Mutating an antibody Fv against Staphylococcus chorismate mutase

The target was chorismate mutase from Staphylococcus: MVTNDKINKYRERINLINLQILELLSSRGELAKKIGEEKRKLGLKVYDPKREEEIISQLLDQNRGPFDDEAIKDIFEEIFKASRDLQKK

The starting Fv, numbered sequentially along each chain: VH: DVQLVESGGGLVQPGGSRKLSCSASGFTFSNDHMHWVRQAPEKGLEWVAYISRSSNFKYYADTVKGRFTISRDDPKNTLFLQMTSLRSEDTAMYYCVRTFYSDDGGLQYFWGQGTTLTVSS VL: DIVMTQATSSVPVTPGESVSISCRSSKSSLELKALSDVYWFLQRPGQSPQLLIYRDILLGSGVPDRFSGSGSGTAFTLTISRLEAEDVGVYYCMQEVLGRLTFGAGTKLELK

Co-folded model of the target and the binder:
Amino acid sequence: MVTNDKINKYRERINLINLQILELLSSRGELAKKIGEEKRKLGLKVYDPKREEEIISQLLDQNRGPFDDEAIKDIFEEIFKASRDLQKK
Amino acid sequence: DVQLVESGGGLVQPGGSRKLSCSASGFTFSNDHMHWVRQAPEKGLEWVAYISRSSNFKYYADTVKGRFTISRDDPKNTLFLQMTSLRSEDTAMYYCVRTFYSDDGGLQYFWGQGTTLTVSS
Amino acid sequence: DIVMTQATSSVPVTPGESVSISCRSSKSSLELKALSDVYWFLQRPGQSPQLLIYRDILLGSGVPDRFSGSGSGTAFTLTISRLEAEDVGVYYCMQEVLGRLTFGAGTKLELK
């Protein structure tokens, strides 16, 4: 019990943060769907690798740790992949 | 040892210009985001400006927008604050502040010792 | 813009007591959407500020565990248990949003 008190307090904080991350991903996903609709109206392709590279570059320039740049890049590349899948529907 | 040494302060007349410098040593300066924070005599802390490690993002307090420019010279390990149209309200101790993450100590804000700017007739 | 309010400007203290310092943000973490949390600094007389607490609850490097941070949303508290004489000085709360810093006006702890 005594050795677990700090771990439990940190896990409770992480649980709240997980819900905030989920809400932000959902909000981002809705905007990605709207972008996909507009791209279809204009005949544009969903995948825009130059735009994704620009986003990564800006995110890395705001990276304060603890994740290193490669970890941040990997995480956002998965978000981009999931977002492209939303746009294909 | 990690050091941040500010310089370039002193007495300046209102409407004048001044460039503050901050020399960094003991760490890889190009990895870190930097701030200027000032403290008027017997007053609290006031954030002035921010520059990201690659200089793609620069932000300013509303009180200095359009008058102050933050910049960095990474090969020389130096942060700058170019100030123009100085006012008496700009009189303060100016601190250079390093933001970085340490595996052993978490998120850090490391402050220099400051340089004093006095804007007076 | 964010305003950080420390309603109490000065607190007389006695070594050994427990002291709490409050800070209120004009914007909640929901309005900021997990962009920022509160930081606490101590500025001792004649010294540069020192980080005590980051991201609401985490102790800075080398900071004794008699310091603790709490709160969420718009209301935040720094607590010092078993206050020591060297803990006197001015305490500032701060909120950071993507490189923009906003400080409270400070709360001075001084010996009775």
């Amino acid at each position: 019990m005594v050795t677990n008190d700090k771990i439990n307090k940190y896990r409770e904080r992480i649980n709240l943060i997980n819900l905030q991350i989920l809400e932000l991903l959902s909000s981002r996903g809705e905007l990605a769907k709207k972008i996909g609709e507009e791209k279809r109206k204009l005949g544009l392709k969903v995948y825009d690798p130059k735009r994704e590279e620009e986003i990564i570059s800006q995110l890395l320039d705001q990276n304060r740790g603890p994740f290193d740049d490669e970890a941040i890049k990997d995480i956002f590349e998965e978000i981009f992949k999931a977002s492209r899948d939303l746009q294909k529907k | 040892d990690v050091q941040l040494v500010e310089s370039g302060g002193g007495l300046v007349q209102p409407g004048g210009s001044r460039k503050l410098s901050c020399s960094a040593s003991g760490f890889t300066f190009s990895n870190d985001h930097m701030h200027w924070v000032r403290q008027a005599p017997e007053k609290g802390l006031e954030w002035v400006a921010y520059i990201s490690r690659s200089s793609n993002f620069k932000y300013y307090a509303d009180t200095v927008k359009g008058r102050f420019t933050i910049s960095r010279d990474d090969p020389k390990n130096t942060l700058f604050l170019q100030m123009t149209s100085l006012r008496s309200e700009d009189t303060a101790m100016y601190y250079c502040v390093r933001t970085f993450y340490s595996d052993d100590g978490g998120l850090q804000y490391f402050w220099g010792q400051g340089t004093t700017l006095t804007v007076s007739s | 813009d964010i305003v950080m309010t420390q309603a109490t400007s000065s607190v007389p203290v006695t070594p050994g007591e427990s002291v709490s310092i409050s800070c209120r943000s004009s914007k909640s973490s929901l309005e900021l959407k997990a962009l920022s949390d509160v930081y606490w600094f101590l500025q001792r007389p004649g010294q540069s500020p020192q980080l005590l607490i980051y991201r609401d609850i985490l102790l800075g490097s080398g900071v004794p565990d008699r310091f603790s941070g709490s709160g969420s949303g718009t209301a935040f508290t720094l607590t010092i248990s078993r206050l020591e004489a060297e803990d006197v000085g001015v305490y500032y709360c701060m909120q950071e949003v993507l490189g923009r810093l906003t400080f409270g006006a400070g709360t001075k702890l001084e010996l009775k």

All structures and outcomes here are unverified predictions from a structural model, not measurements.

Round 1 made VH Ser52Asp and VH Tyr101Arg in the starting Fv, the initial reference. In CDR-H2, Ser52 hydrogen-bonded to and rested against target Asp61, while Tyr101 in CDR-H3 lay on target Gly65 and Pro66. The variant was predicted to bind less tightly than the reference. It could not be placed reliably, but charge repulsion from Asp61 and loss of the aromatic ring were both plausible causes.

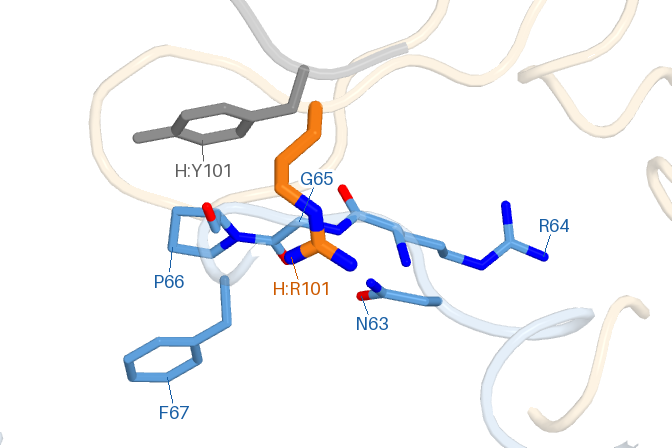
VH Tyr101Arg overlaid on the reference pose near target Gly65 and Pro66, with the old side chain gray, the new one orange and target residues blue. In every panel, a dashed line is a polar contact in that particular model; the discussion ignores those that don't recur across predictions.

Round 2 paired VH Arg53Gly with VH Ser55Asp. Arg53 formed a salt bridge with target Asp69 and a hydrogen bond to the target's Leu60 backbone, whereas Ser55 only grazed target Asp61. With these mutations, predicted affinity fell sharply. No dependable pose emerged. Glycine cannot replace either arginine contact, and the aspartate may have repelled Asp61.

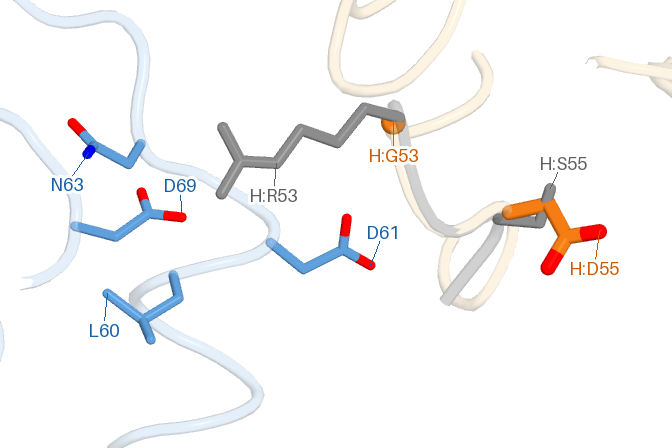
VH Arg53Gly and Ser55Asp overlaid on the reference pose near target Leu60, Asp61 and Asp69.

Round 3 combined VH Arg53Pro, at that same arginine, with VH Phe57Tyr, whose original ring sat against target Gln58, Asp61 and Gln62. The computed verdict was reduced binding. The pose was uncertain. Proline removes the positive charge and restricts the backbone, which probably mattered, though the tyrosine's extra hydroxyl could also have contributed.

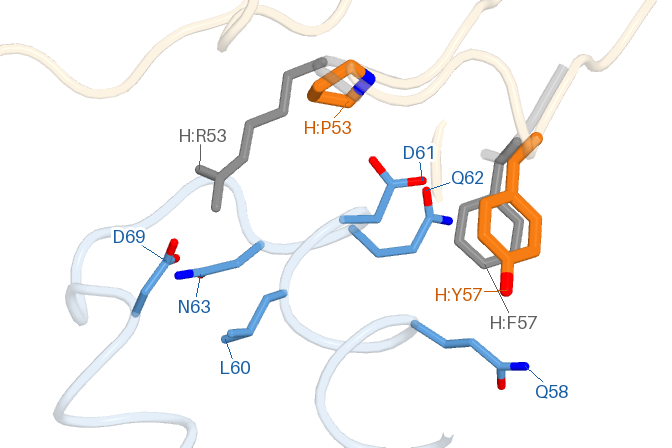
VH Arg53Pro and Phe57Tyr with target Gln58, Leu60, Asp61, Gln62 and Asp69.

Round 4 tested VH Tyr101Glu alone, replacing the ring that covered target Gly65 and Pro66. The modelled interaction suffered badly. The new contacts could not be established, but glycine and proline offer a surface suited to a flat ring and no charged partner for glutamate.

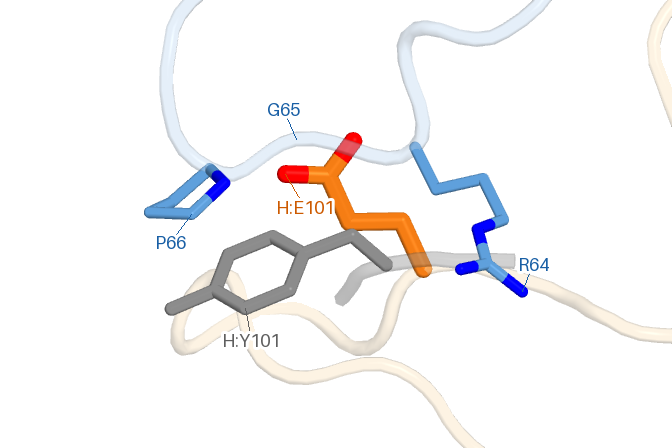
VH Tyr101Glu beside target Arg64, Gly65 and Pro66.

Round 5 brought together VH Thr99Leu in CDR-H3 and VL Leu58Lys in CDR-L2. The original residues only brushed target Arg64 and Tyr10, respectively. This Fv was expected to bind more weakly than the reference. Its placement was unreliable, and such faint starting contacts did not explain the loss.

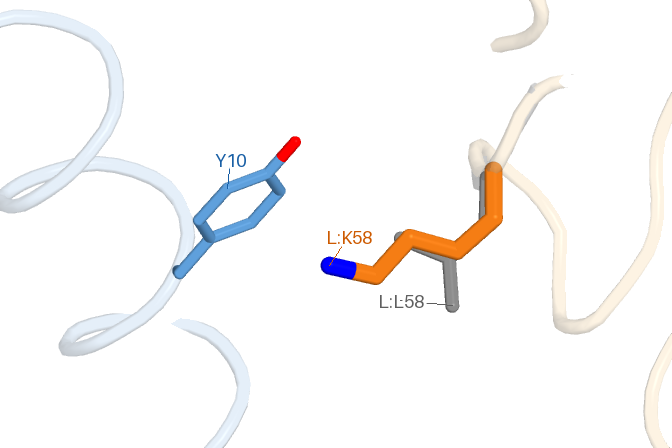
VL Leu58Lys overlaid on the reference pose near target Tyr10.

Round 6 tried VH Ser52Arg, at the serine hydrogen-bonded to target Asp61. With arginine there, computed affinity dropped steeply. No trustworthy pose was found. Opposite charges can attract only if the side chain fits, and together with round 1, this suggested a tight spot suited to a small, neutral hydrogen-bond donor.

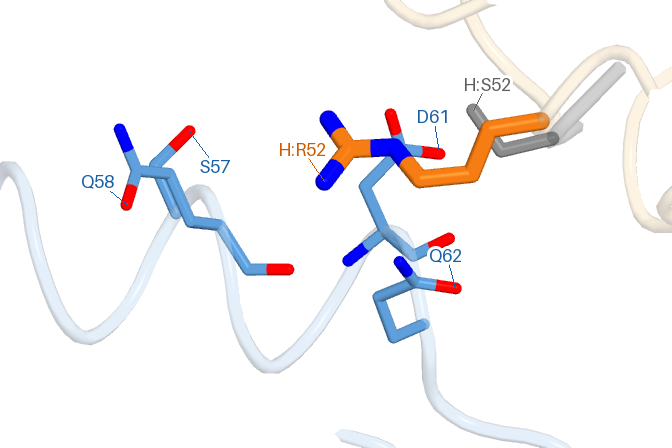
VH Ser52Arg overlaid on the reference pose near target Gln58, Asp61 and Gln62.

Round 7 introduced VH Tyr50Val in CDR-H2, where the tyrosine hydrogen-bonded to target Gln62. The prediction came back as weaker binding. The model did not settle on a pose, but valine is short and has no polar group, so losing that bond was a likely cause.

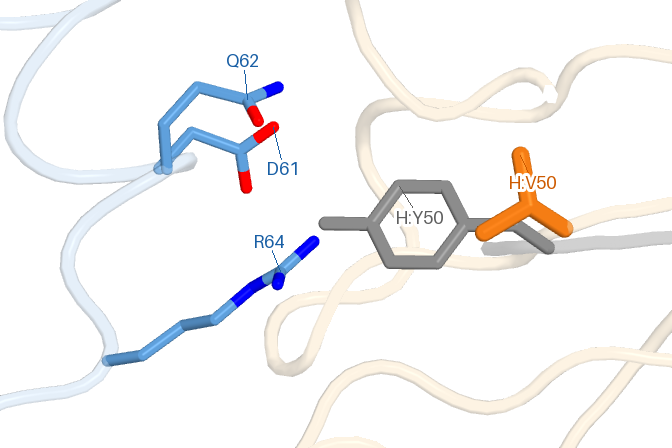
VH Tyr50Val near target Asp61, Gln62 and Arg64.

Round 8 joined VH Arg53Leu with VH Asn56Lys. Arg53 held target Leu60 and Asp69, and Asn56 lay against target Asp61, hydrogen-bonding through both backbone and side chain. The predicted interaction weakened. The geometry remained unresolved. Leucine cannot make arginine's polar contacts, and lysine may have been too long to mimic asparagine.

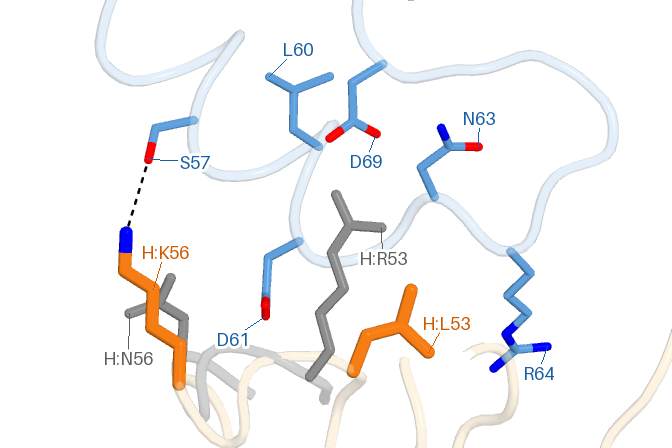
VH Arg53Leu and Asn56Lys with target Leu60, Asp61 and Asp69.

Round 9 made VH Thr99Ser, removing one methyl group from a residue that hardly reached target Arg64. The variant was expected to bind less well than the reference. With no reliable pose, the contacts gave no explanation, though the methyl may have helped support CDR-H3.

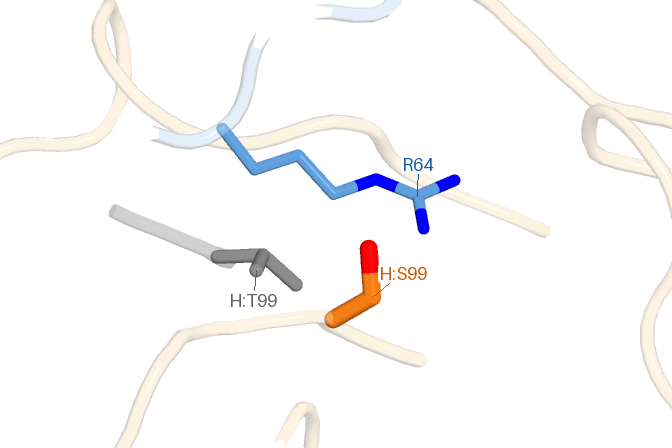
VH Thr99Ser near target Arg64.

Round 10 paired VH Thr99Glu with VL Glu96Asp. Thr99 sat at the edge of target Arg64, while Glu96 in CDR-L3 lay against that arginine and formed a salt bridge with it. With both mutations in, predicted affinity rose, and this became the reference. Both new carboxylates formed salt bridges with Arg64. VL Ile57 also gained packing on target Arg13, while VH His33 lost its packing on Arg64. Engaging the arginine from both chains may have helped, but neither mutation could be credited separately.

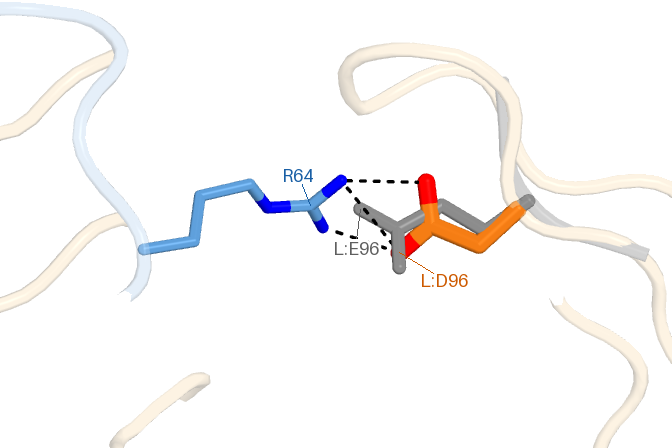
VL Glu96Asp beside target Arg64.

Round 11 tried VL Leu30Tyr in CDR-L1 and VL Asp56Asn in CDR-L2. Leu30 had no lasting target contact, and in this reference Asp56 only skimmed target Arg13. The computed verdict was essentially unchanged binding, so the reference stayed. Tyr30 found no steady partner and Asn56 remained marginal, suggesting that both positions were peripheral. VH Arg53 picked up a backbone hydrogen bond to target Asp61.

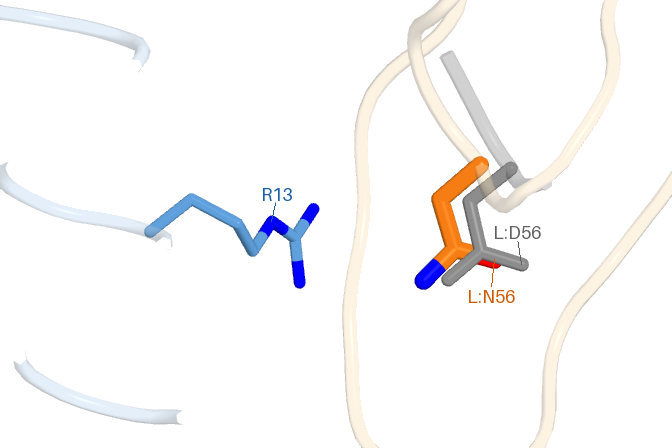
VL Asp56Asn near target Arg13.

Round 12 made VH Glu99Ser, replacing one of the two acids paired with target Arg64. The modelled interaction suffered heavily. No convincing pose was obtained. Serine could not keep the salt bridge, but it had also fared worse than uncharged threonine in round 9, so its small size may have been the problem.

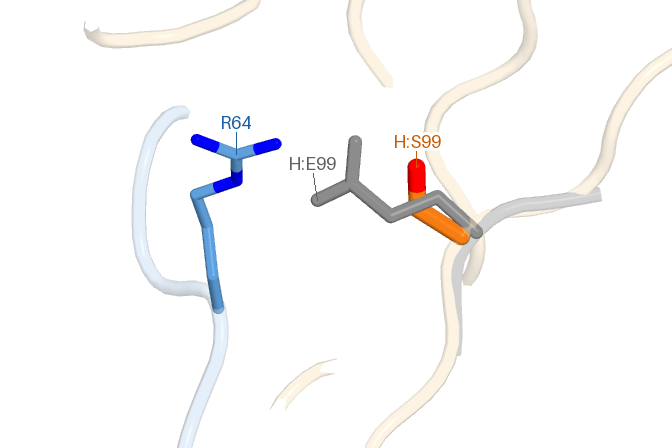
VH Glu99Ser overlaid on the reference pose near target Arg64.

Round 13 put VH Glu99Ile at the same position, again replacing the acid paired with target Arg64. This Fv was predicted to bind about as tightly as the reference, which was retained. Ile99 made no steady target contact, while VH His33 regained its packing on Arg64. The salt bridge therefore appeared dispensable, perhaps because isoleucine supported the loop in a way serine could not. Bulk alone was not a safe rule, since the leucine variant in round 5 had lost ground, albeit with a second mutation.

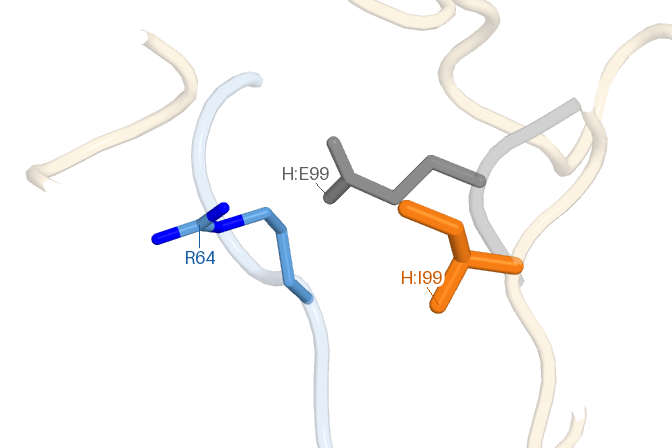
VH Glu99Ile near target Arg64.

Round 14 tested VH His33Phe in CDR-H1, where histidine hydrogen-bonded to the backbone of target Asn63. With phenylalanine in place, computed affinity increased, making this the new reference. The ring packed across target Asp61, Gln62, Asn63 and Arg64, and VH Arg53 gained a backbone hydrogen bond to Asp61. Broad contact along this stretch apparently outweighed histidine's hydrogen bond.

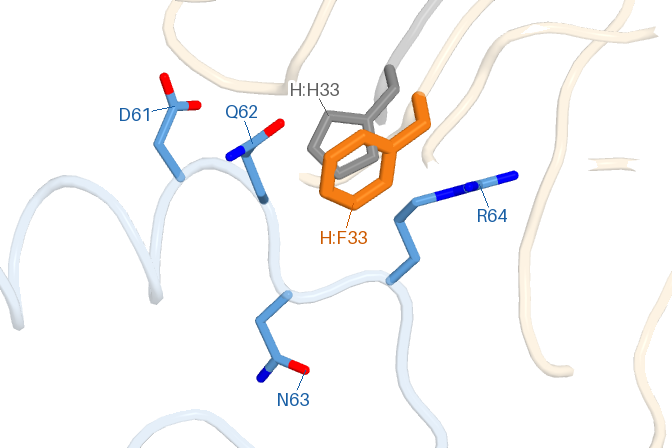
VH His33Phe with target Asp61, Gln62, Asn63 and Arg64.

Round 15 combined VH Tyr101Leu with VL Gly99Lys. Tyr101 covered target Gly65 and Pro66, and Gly99 in CDR-L3 scarcely met target Arg64. The predicted verdict was greatly reduced binding. Leu101 still packed on the same pair. Lys99 hydrogen-bonded to the target's Gln62 backbone but pressed against Arg64, bringing two positive charges together. VH Leu107 gained contact with Arg64 and VH Ser54 a hydrogen bond to target Asp61, while VH Asn56 lost its hydrogen bonds to Asp61 and VH Ser52 its packing there. Repulsion, loss of the ring and the disturbed CDR-H2 could all have contributed.

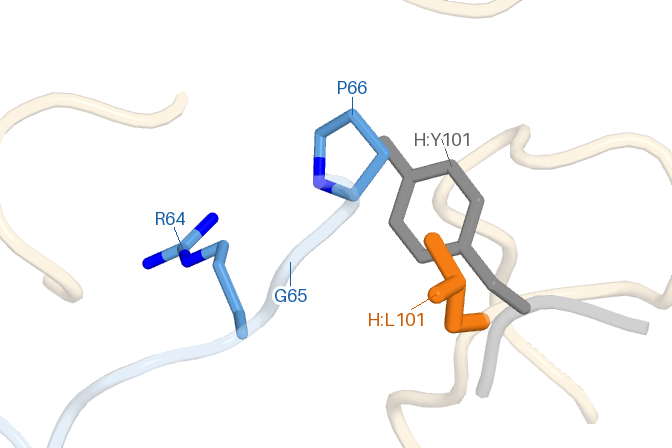
VH Tyr101Leu beside target Arg64, Gly65 and Pro66.

Round 16 paired VH Asn56Lys with VL Ile57Tyr. Asn56 gripped target Asp61, and Ile57 in CDR-L2 rested on target Tyr10 and Arg13. The variant was expected to have a weaker interaction with the target. Tyr57 kept both packing partners, but Lys56 only grazed target Gln58 and Asp61. VH Ser52 lost its packing on Asp61, and VL Gly71 a backbone hydrogen bond to Arg13. Added contacts from VH Ser54 to Asp61 and VH Glu99 to target Arg64 evidently did not compensate. Losing the asparagine was a likely cause, though it was never tested alone.

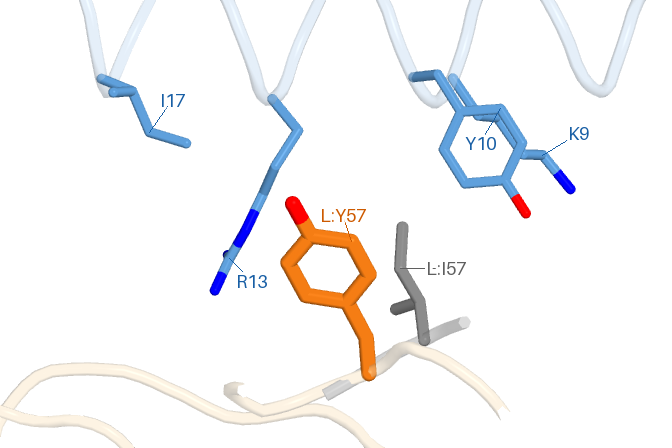
VL Ile57Tyr with target Tyr10 and Arg13.

Round 17 made VH Phe57Gly and VL Gly99Glu. Phe57 lay over target Gln58, Asp61 and Gln62, while Gly99 was just within reach of target Arg64. This Fv was predicted to bind less tightly than the reference. Glu99 in VL found no steady partner. VH Gly57 and Ser54 gained hydrogen bonds to Asp61, and VH Arg53 one to the target's Asn63 backbone, but the ring's packing disappeared, as did the hold of VH Asn56 on Asp61. The ring may have both covered the target and positioned its neighbor.

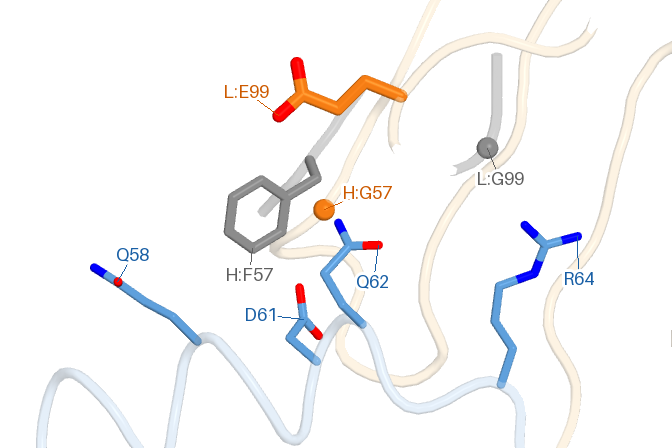
VH Phe57Gly and VL Gly99Glu with target Gln58, Asp61, Gln62 and Arg64.

Round 18 introduced VH Ser54Arg, where serine touched target Asp61 and hydrogen-bonded to it through the backbone. With arginine there, predicted affinity improved, and the mutation was kept. Arg54 preserved both contacts, and VH Tyr50 gained packing on target Gln62. No new salt bridge appeared, so the contacts explained the gain only partly. General attraction to the acidic patch at target Asp61 and Asp69 may have helped.

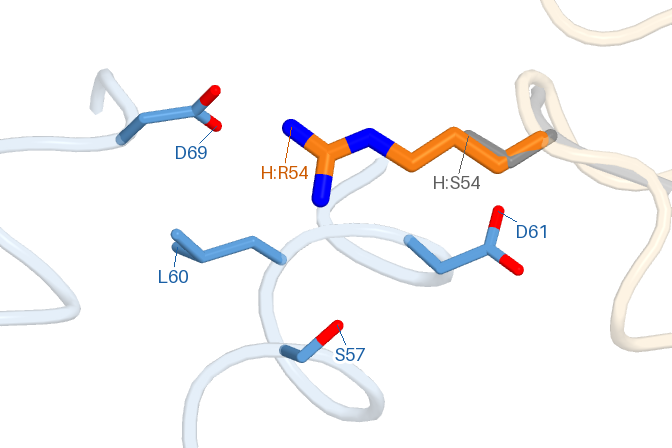
VH Ser54Arg near target Leu60, Asp61 and Asp69.

That variant was the overall best, carrying VH His33Phe, Ser54Arg and Thr99Glu plus VL Glu96Asp. It was predicted to bind far better than the starting Fv, with moderate confidence in the modelled interface.

Its sequence was: VH: DVQLVESGGGLVQPGGSRKLSCSASGFTFSNDFMHWVRQAPEKGLEWVAYISRRSNFKYYADTVKGRFTISRDDPKNTLFLQMTSLRSEDTAMYYCVREFYSDDGGLQYFWGQGTTLTVSS VL: DIVMTQATSSVPVTPGESVSISCRSSKSSLELKALSDVYWFLQRPGQSPQLLIYRDILLGSGVPDRFSGSGSGTAFTLTISRLEAEDVGVYYCMQDVLGRLTFGAGTKLELK

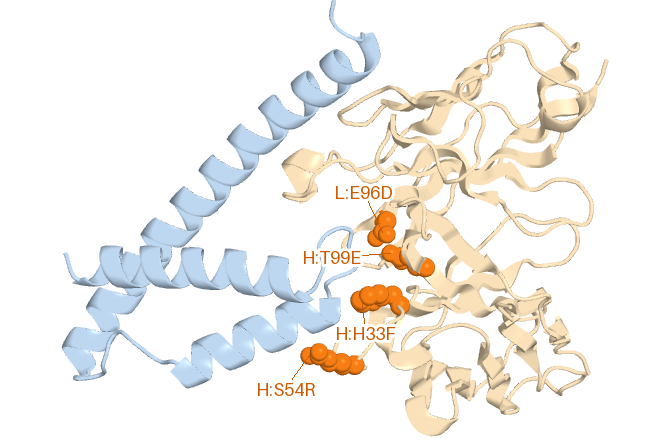
The final complex, with the target pale blue, the Fv pale orange and side chains that differ from the start as orange spheres.

The predictions favored a binder centered on the target's stretch from Leu60 to Pro66. Around target Asp61, that meant small, neutral hydrogen-bond donors at VH Ser52 and Asn56, with arginine at VH 54. VH Arg53 reached the target's Leu60 backbone and Asp69, and every variant replacing it did worse, although each carried a second mutation. Aromatic rings suited the rest: VH Phe33 and Phe57 for packing, VH Tyr50 and Tyr59 for hydrogen bonds to target Gln62, and VH Tyr101 over target Gly65 and Pro66.

At target Arg64, the preferred design supplied VL Asp96 and VH Glu99, though isoleucine served about as well at the latter position. VL Asp56, Ile57 and Leu58 added a seemingly secondary contact with target Tyr10 and Arg13. The predictions argued against a bulky or charged residue at VH 52, serine at VH 99 and stripping the rings from VH 50 or 101. More tentatively, they disfavored glycine at VH 57 and lysine at VH 56 or next to target Arg64.